# Antibody replacements at the surface of a Bacillota carrier domain

The target is a carrier domain-containing protein from Bacillota; the sequence used may be a single domain of it.

Target sequence: METVNRLKECLHSIGVIFEEDKENFLLSDVVEDSLMFVTLITEMEQEFEIEIPDEYIVPGRLASFKDLVEMVEELSAANE

Starting antibody Fv: VH: EVQLVESGGGLVQPGGSLRLSCAASGYTYSNLNIHWVRQAPGKGLEWIGGIIFNRQITIFSPKFKGRFTISADTSKNTAYLQMNSLRAEDTAVYYCARFGSSPDENYWGQGTLVTVSS VL: DIQMTQSPSSLSASVGDRVTITCRASSSISDSYLHWYQQKPGKAPKLLIYSASNLASGVPSRFSGSRSGTDFTLTISSLQPEDFATYYCQQRWDGSTFGQGTKVEIK

Computed backbone of the complex, before any changes:
């Protein structure tokens, strides 16, 4: 819940528009190009104080908003 | 309505430098991202790189890394393309563009001509 | 680094002909990141088809886009005189890459 809200704020802060009432959505529907994707990764790393490994940054690995939430939760837990 | 206007093109000698500007107006979002694309006379479109204004994050085509840099002044809603060590093959019309996630967000400027000739 | 190989580089066709232009991506990309542009001489490119198959606003229904594997196709079902232009595909997944263009000329 807290991770979901903070992640939505990351999207808002870089100007990504998405349907607020949906639990999940495809990133390819709202992230227009690799510039926006790189920007999102950078924003997430700063907000959650994590480093996102290159293995997540490949086609098909981060396809949806839910995938982002799961990744952030996994990486945040590893830093504990 | 969003408008993109390039400026700063002109004639420059080989080895010279030139800075192009892309002024954006009509924006209602902080997520302004601008891409630079060039087109040599009679040739195809070639992507140079892009910048997102509010984070100052840039990406580049590997071909242009090192000689060209991209920056933005968010207070002026203007992106810049700094071109150094110019060569004859850099002669082209230079466009700035917003690609967008929908067709209503796809905007291109009119282009500015850069001619590199002795 | 994704290369877009566009074919043919030019073609001549008559009004009413069916025209097909192909872009092959060097690796798999989502439809969401493949777009088609039309460019007329002295003008900036104009978005024609976005996300592989969706018509941009005001684009006639004779234009369509489709995909088979890494091959993306732009089709004009019945060529009209105003369709004289150069057409480009664009990928936006890994940086951005344009195909080299296809010039369409009427016989």
């Amino acid at each position: 819940m807290e991770t979901v809200n903070r992640l939505k704020e990351c999207l808002h802060s870089i100007g990504v528009i998405f349907e607020e009432d949906k639990e999940n959505f495809l990133l390819s529907d709202v992230v227009e190009d690799s510039l926006m994707f790189v920007t999102l990764i950078t924003e997430m790393e700063q907000e959650f104080e994590i480093e996102i490994p290159d293995e997540y940054i490949v086609p098909g690995r981060l396809a949806s908003f839910k995938d982002l939430v799961e990744m952030v939760e996994e990486l945040s837990a590893a830093n504990e | 309505e969003v408008q993109l206007v390039e400026s700063g093109g002109g004639l420059v000698q080989p080895g010279g430098s030139l800075r192009l500007s892309c002024a954006a107006s009509g924006y209602t979002y902080s997520n302004l991202n601008i891409h630079w694309v060039r087109q040599a006379p009679g040739k195809g479109l070639e992507w140079i790189g892009g910048i997102i204004f509010n984070r100052q994050i840039t990406i580049f085509s590997p071909k242009f890394k090192g000689r060209f840099t991209i920056s933005a002044d968010t207070s002026k809603n203007t992106a810049y393309l700094q071109m150094n060590s110019l060569r004859a093959e850099d002669t082209a019309v230079y466009y700035c563009a917003r690609f967008g996630s929908s067709p209503d967000e796809n905007y291109w400027g009119q282009g500015t001509l850069v001619t590199v000739s002795s | 680094d994704i290369q877009m190989t566009q074919s043919p580089s030019s073609l001549s066709a008559s009004v009413g002909d069916r025209v097909t232009i192909t872009c092959r991506a060097s690796s798999s990309i989502s439809d969401s990141y493949l777009h088609w542009y039309q460019q007329k001489p002295g003008k900036a490119p104009k978005l024609l088809i976005y996300s592989a198959s969706n018509l941009a606003s005001g684009v006639p229904s004779r234009f369509s886009g489709s995909r088979s594997g890494t091959d993306f196709t732009l089709t004009i079902s019945s060529l009209q005189p105003e369709d004289f232009a150069t057409y480009y595909c664009q990928q936006r997944w890994d940086g951005s890459t344009f195909g080299q263009g296809t010039k369409v000329e009427i016989k």

The site is largely helical, spanning target residues 12–15, 27–36 and 38–43, with a loop around Pro59. Antibody residues are marked HC (heavy chain) or LC (light chain) and numbered sequentially along each chain; unmarked residues are the target's. Every structure and outcome here is predicted, and none is measured. Each mutant is made from and compared with the parent, the best design so far.

## Mutant 1

The replacements are HC Asn31 to Pro, HC Ile57 to Val and LC Tyr33 to Phe. The original residues respectively hydrogen-bond to the Gly15 backbone, rest against Thr39 and Thr42, and hydrogen-bond to the Val31 backbone. Predicted affinity falls. No reliable binding mode emerges, perhaps because two hydrogen-bonding groups disappear together.

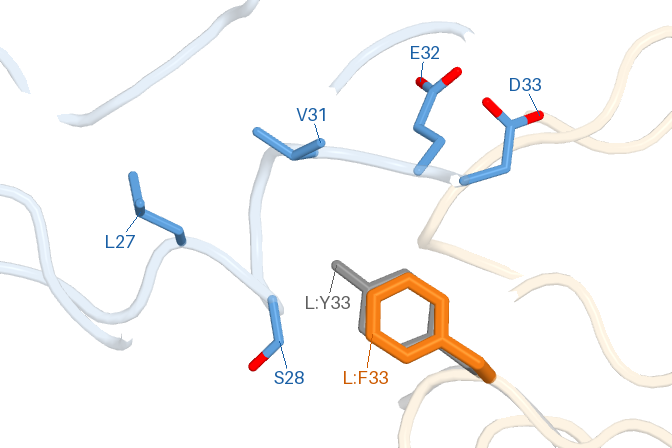
LC Tyr33 to Phe near Ser28 and Val31, with the old side chain gray, the new one orange and target residues blue. Only one of the repeated predictions is pictured each time, with dashes for its possible hydrogen bonds; the text goes by what most predictions agree on, which may be fewer bonds.

## Mutant 2

HC Tyr29 to Arg changes a contact with Ile17, and LC Arg92 to Leu changes a residue lying against Asp33. Predicted affinity is about level, so the parent stays. Both contacts survive, as does the backbone hydrogen bond from LC 92 to Ser34, which needs no particular side chain.

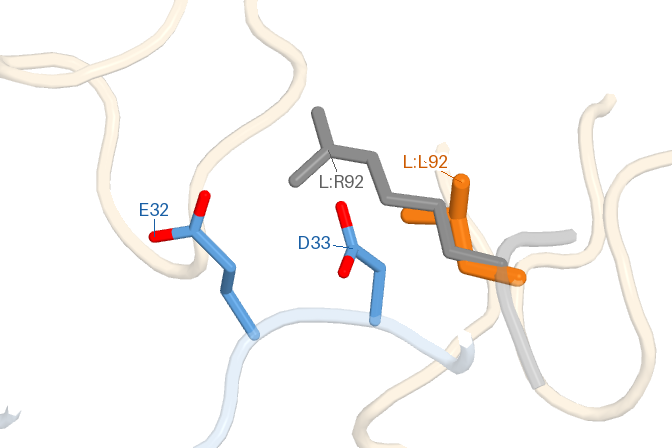
LC Arg92 to Leu beside Glu32 and Asp33.

## Mutant 3

HC Gly50 to Ala and HC Ile59 to Met both border Leu35, which the glycine grazes and the isoleucine presses against. The mutant comes out far behind in the prediction. Its placement is uncertain, so crowding around Leu35 is only a possible explanation.

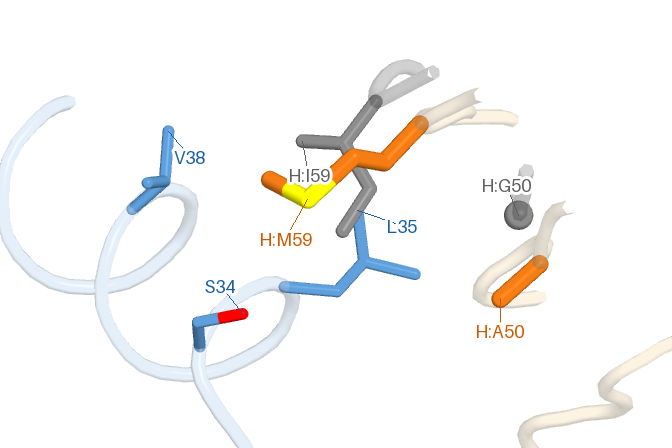
HC Gly50 to Ala and HC Ile59 to Met around Leu35 and Val38.

## Mutant 4

HC Arg55 to Gln stands alone. The arginine hydrogen-bonds to Ser13, touches Thr39 and forms a salt bridge with Glu43. The replacement is expected to enhance affinity greatly, and this mutant becomes the parent.

Glutamine gives up the salt bridge but keeps Thr39 and the Ser13 backbone bond. It also reaches Ile14, whose backbone gains a bond to HC Asn31. Elsewhere, HC Tyr29 leaves Ile17 and HC Arg98 loses its bridge to Glu32. A smaller side chain may let the antibody settle better against Ile14.

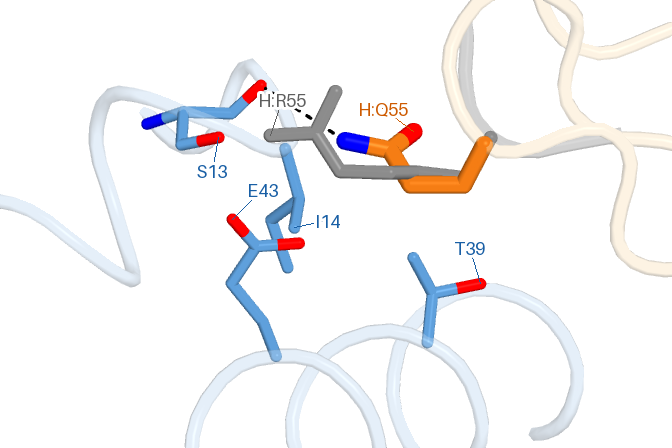
HC Arg55 to Gln among Ser13, Ile14, Thr39 and Glu43.

## Mutant 5

LC Ser32 to Arg alters a contact with Ser28, while LC Trp93 to Leu removes a ring lying on Val58 and Pro59. The modelled interface deteriorates sharply. The arginine gains a salt bridge with Asp29, but the leucine merely brushes Ser34. Lost aromatic packing may outweigh the new charge pair.

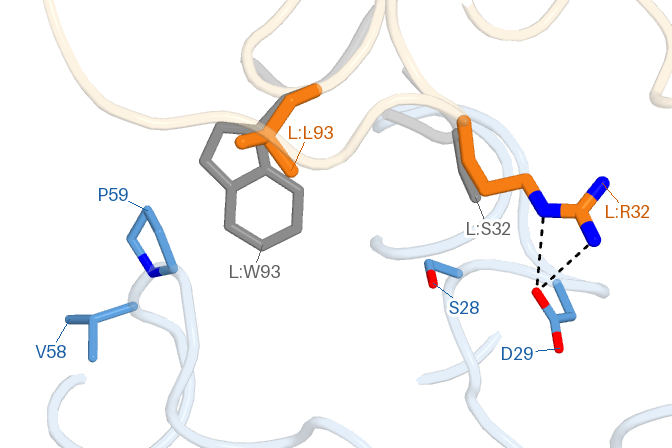
LC Ser32 to Arg and LC Trp93 to Leu, with Ser28, Asp29, Val58 and Pro59.

## Mutant 6

This mutant combines HC Gly100 to Met, HC Ser101 to Arg and LC Ser32 to Tyr. Both original HC residues skim Glu32, and LC Ser32 touches Ser28. The combination is computed to be unfavorable. HC Arg101 bridges to Glu32 and bonds to the Ser28 and Asp29 backbones, yet LC Tyr33 loses Ser28 and HC Ile52 loses Met36. Three enlargements together may displace their neighbors.

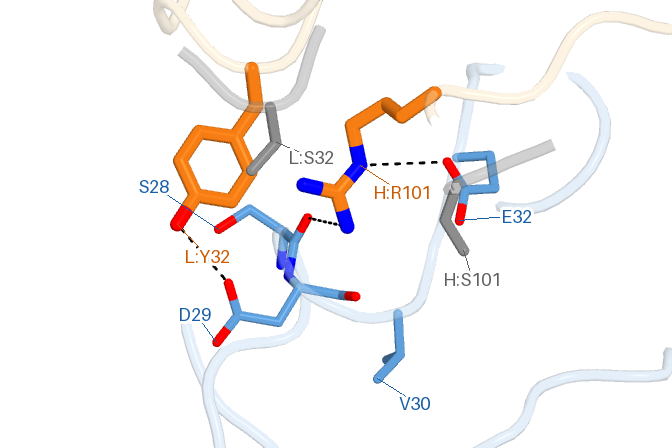
HC Ser101 to Arg and LC Ser32 to Tyr near Ser28, Asp29 and Glu32.

## Mutant 7

HC Asn33 to Tyr is paired with HC Ser101 to Lys. The asparagine makes only glancing contact with Glu32, Leu35 and Met36, as does the serine with Asp29 and Glu32. Predicted affinity rises, and both replacements are carried forward.

The tyrosine covers Leu35 and Met36 and hydrogen-bonds to the Ile14 backbone. The lysine lies along Asp29, Val30 and Glu32, bonding to the Ser28 and Val31 backbones, and HC Arg98 regains its salt bridge. A ring suits the hydrophobic patch and an amine suits the acidic stretch, though their contributions cannot be separated.

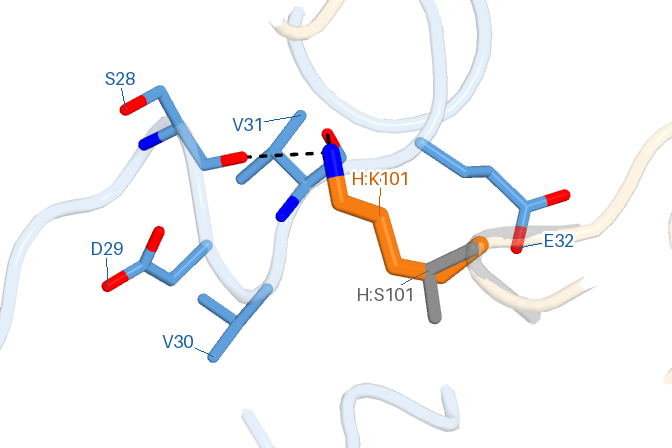
HC Ser101 to Lys along target residues Ser28 to Glu32.

## Mutant 8

The replacements are HC Gln55 to Lys, where glutamine engages Ser13 and Thr39, and LC Trp93 to Tyr, where tryptophan now lightly touches Ser34 and Pro59. The prediction is essentially a tie, and neither is kept. Lysine trades glutamine's contacts for a Glu43 salt bridge, plausibly an even exchange, while tyrosine rests on Pro59.

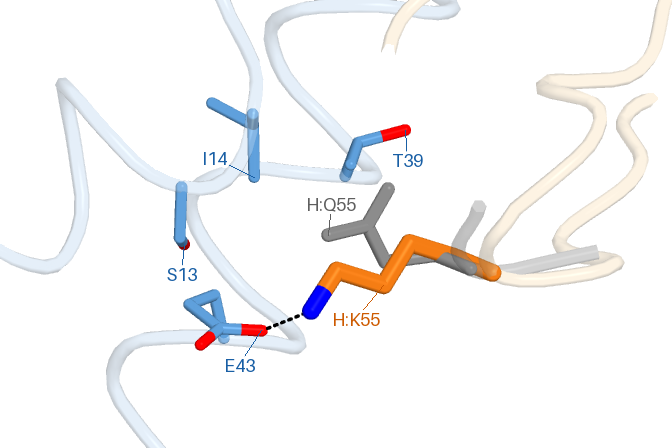
HC Gln55 to Lys with Ser13, Ile14, Thr39 and Glu43.

## Mutant 9

HC Tyr33 to Phe removes the hydroxyl from the residue bonded to Ile14. It comes with HC Ile51 to Leu and LC Asp94 to Arg, at positions that graze Leu35 and Ser34 respectively. Predicted affinity falls steeply, with no dependable placement. The missing hydroxyl is one suspect among three changes.

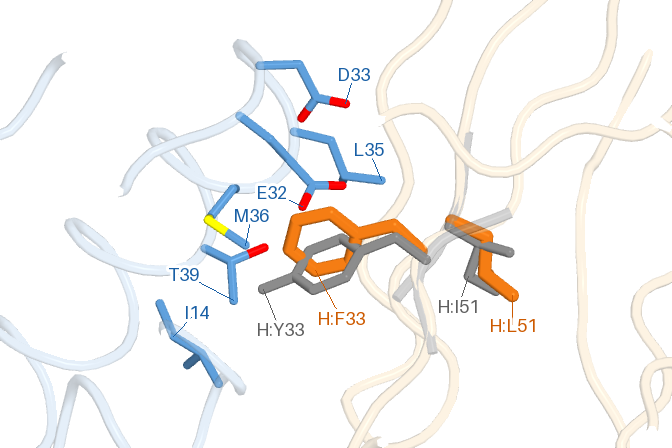
HC Tyr33 to Phe and HC Ile51 to Leu, overlaid on the parent's pose near Ile14, Leu35 and Met36.

## Mutant 10

Here the replacements are HC Ile51 to Arg, LC Ser32 to Ala and LC Gly95 to Phe. The original residues respectively skim Leu35, touch Ser28 and bond through the backbone to Ser34. The modelled interface deteriorates badly. Neither large newcomer holds a target contact, and alanine scarcely reaches Ser28. HC Tyr33 loses Ile14 and HC His35 loses Asp33 and Leu35, suggesting a disturbed interface core.

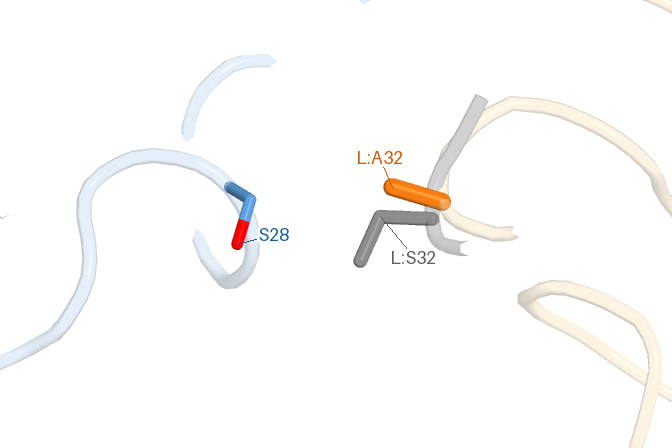
LC Ser32 to Ala beside Ser28.

## Mutant 11

HC Tyr33 to Val joins HC Gly100 to Asp and LC Arg92 to Leu. The tyrosine spans Ile14, Leu35 and Met36, the glycine backbone bonds to Glu32, and the arginine meets Asp33 and Ser34. The set is expected to reduce affinity greatly. Valine keeps the hydrophobic contacts without the Ile14 bond, and aspartate puts negative charge beside Glu32. Both are likelier causes than the leucine, which was tolerated in mutant 2.

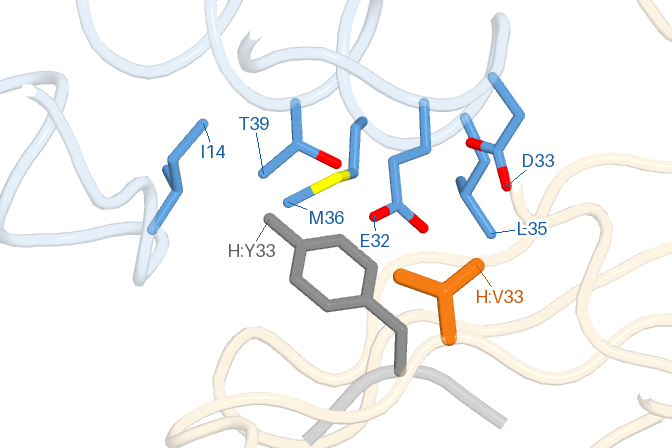
HC Tyr33 to Val near Ile14, Leu35 and Met36.

## Mutant 12

HC Ile52 to Asn, HC Gln55 to Lys and HC Ile57 to Val all change residues touching Thr39. In that order, they also contact Ile14, Ser13 and Thr42. The mutant comes out ahead in the prediction and becomes the parent.

All three retain Thr39. Lysine now combines the Glu43 salt bridge with packing on Ile14, and valine adds Val38. Since lysine brought no evident gain in mutant 8, its fit may depend on these trimmer neighbors.

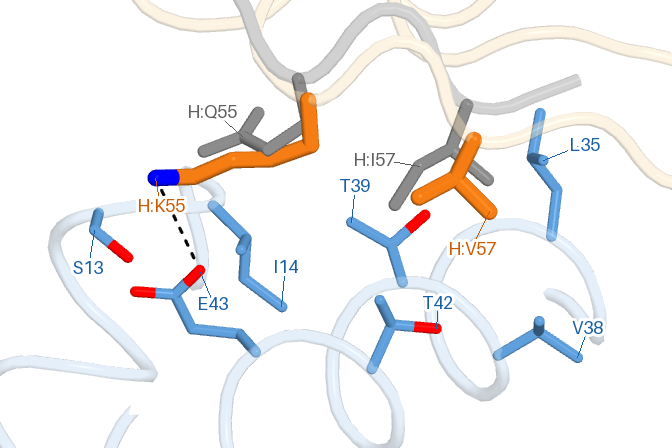
HC Gln55 to Lys and HC Ile57 to Val near Ile14, Val38, Thr39 and Glu43.

## Mutant 13

HC Arg98 to Leu replaces a salt-bridge partner of Glu32. Predicted affinity falls. Leucine makes no lasting target contact, and HC Lys101 loses Asp29. The positive charge probably matters because HC Glu105 also sits close to Glu32.

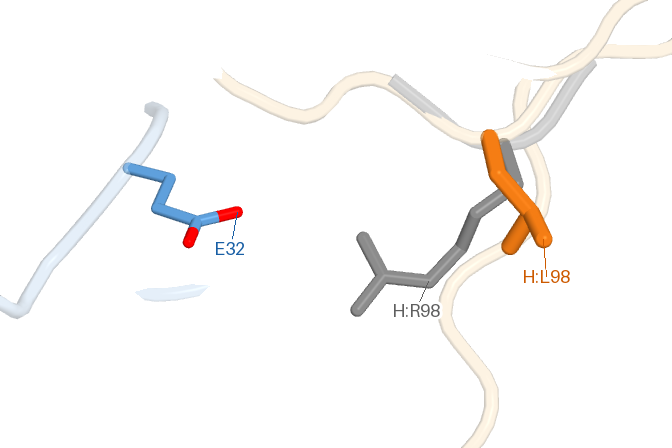
HC Arg98 to Leu beside Glu32.

## Mutant 14

LC Gly95 to Leu adds a side chain where the backbone bonds to Ser34. The change is computed to be neutral and is not kept. The bond persists and LC Trp93 picks up Phe37, so glycine appears dispensable here.

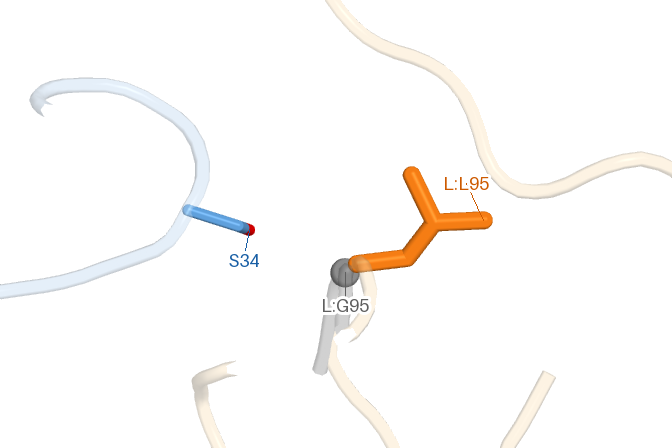
LC Gly95 to Leu beside Ser34.

## Mutant 15

LC Trp93 to Tyr, on its own, changes the ring against Pro59. Predicted affinity holds steady, and the parent stays. Tyrosine makes the same contact, suggesting that either flat face suits the proline.

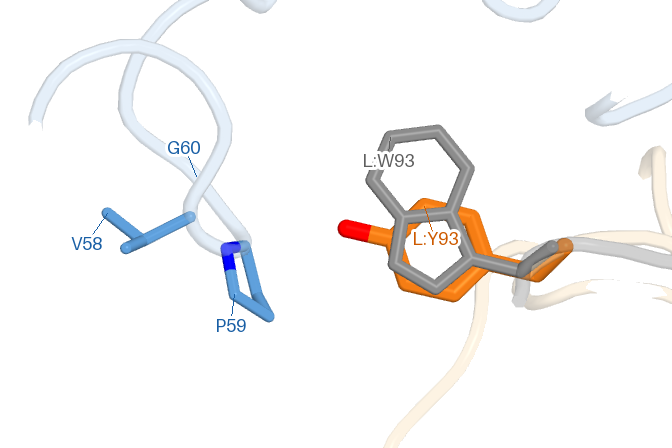
LC Trp93 to Tyr near Val58, Pro59 and Gly60.

## Mutant 16

HC Tyr33 to His is combined with HC Gly50 to Ala and HC Asn54 to Gly. The tyrosine contacts Ile14, Leu35, Met36 and Thr39, the glycine grazes Leu35, and the asparagine has no stable contact. The mutant is computed to be strongly unfavorable. Histidine retains only Leu35, which HC His35 loses. The smaller ring probably falls short, although HC Ala50 also featured in mutant 3.

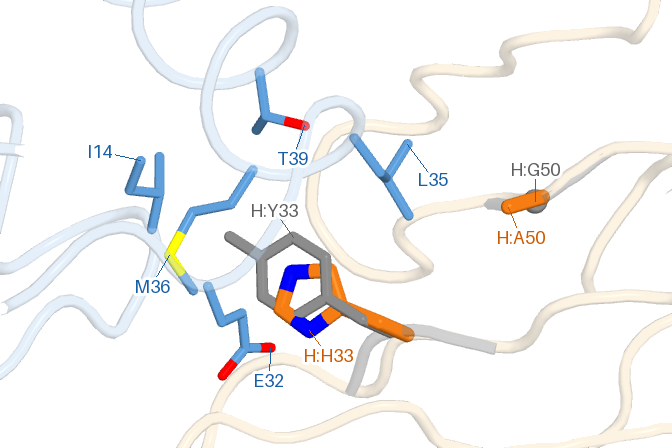
HC Tyr33 to His and HC Gly50 to Ala near Ile14, Leu35 and Met36.

## Mutant 17

HC Tyr33 to Asn restores the starting residue in place of the ring spanning Ile14 to Met36, while HC Val57 to Arg alters packing on Val38, Thr39 and Thr42. The result is far behind in the prediction. Asparagine bonds to Glu32 but keeps only Leu35 of tyrosine's partners, and arginine loses Val38. Reduced hydrophobic coverage is a likely cause.

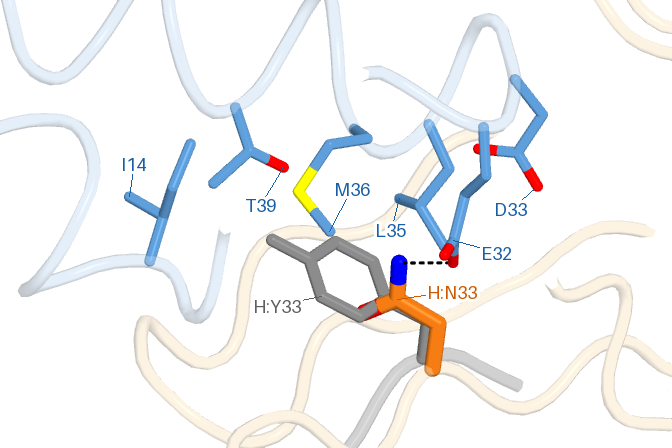
HC Tyr33 to Asn near Ile14, Glu32, Leu35 and Met36.

## Mutant 18

HC Ser102 to Asp, at a position without a steady target contact, accompanies LC Trp93 to Tyr against Pro59. The modelled interface is about as good as before, and the parent stays. Tyrosine again covers Pro59, and the aspartate seems too removed from the target to matter.

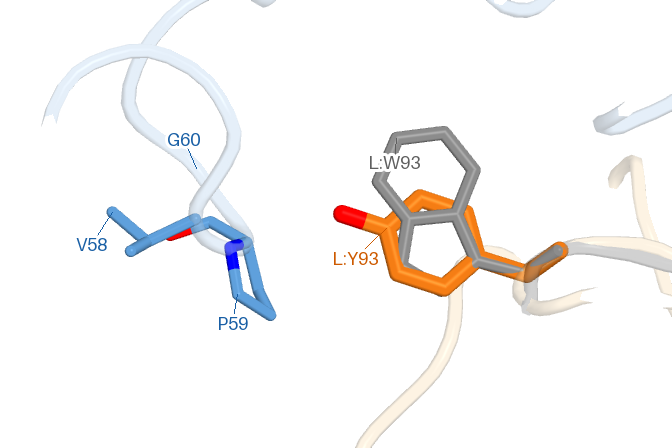
LC Trp93 to Tyr with Val58, Pro59 and Gly60.

## What the predictions favor

The best design is mutant 12, with a confidently modelled interface and predicted affinity far above the start. It carries HC Asn33 to Tyr, HC Ile52 to Asn, HC Arg55 to Lys, HC Ile57 to Val and HC Ser101 to Lys.

Final sequence: VH: EVQLVESGGGLVQPGGSLRLSCAASGYTYSNLYIHWVRQAPGKGLEWIGGINFNKQVTIFSPKFKGRFTISADTSKNTAYLQMNSLRAEDTAVYYCARFGKSPDENYWGQGTLVTVSS VL: DIQMTQSPSSLSASVGDRVTITCRASSSISDSYLHWYQQKPGKAPKLLIYSASNLASGVPSRFSGSRSGTDFTLTISSLQPEDFATYYCQQRWDGSTFGQGTKVEIK

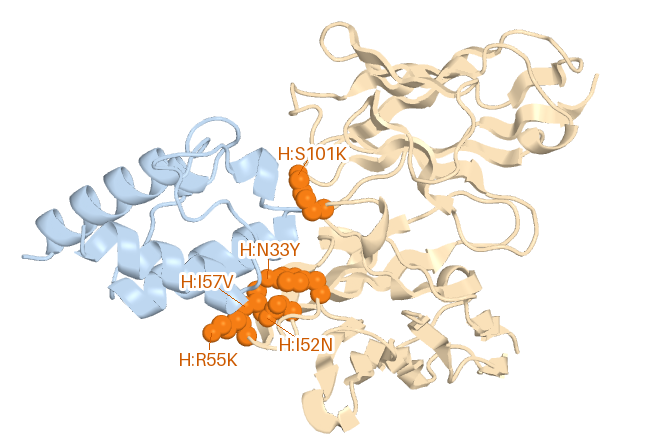
The final complex, with the target pale blue, the antibody pale orange and side chains that differ from the start as orange spheres.

The predictions favor tyrosine at HC 33, covering Leu35 and Met36 while bonding to the Ile14 backbone. Every mutant that removes it does much worse, though each carries other replacements. HC His35 and HC Ile59 also contact Leu35. Along Val38 to Glu43, the preferred combination is compact residues at HC 52 and HC 57 with lysine at HC 55, where glutamine also serves well.

The acidic stretch around Glu32 favors positive charge, supplied by HC Arg98 and HC Lys101, with LC Tyr33 bonding to the Val31 backbone. Pro59 suits an aromatic ring at LC 93. LC 92 and LC 95 hold Ser34 through their backbones, and each tolerates leucine.

The predictions argue against removing HC Arg98 and, less directly, against acid at HC 100, changes at HC 50 or HC 51, and several bulky additions at once. A new salt bridge is not enough to raise predicted affinity when neighboring packing is lost.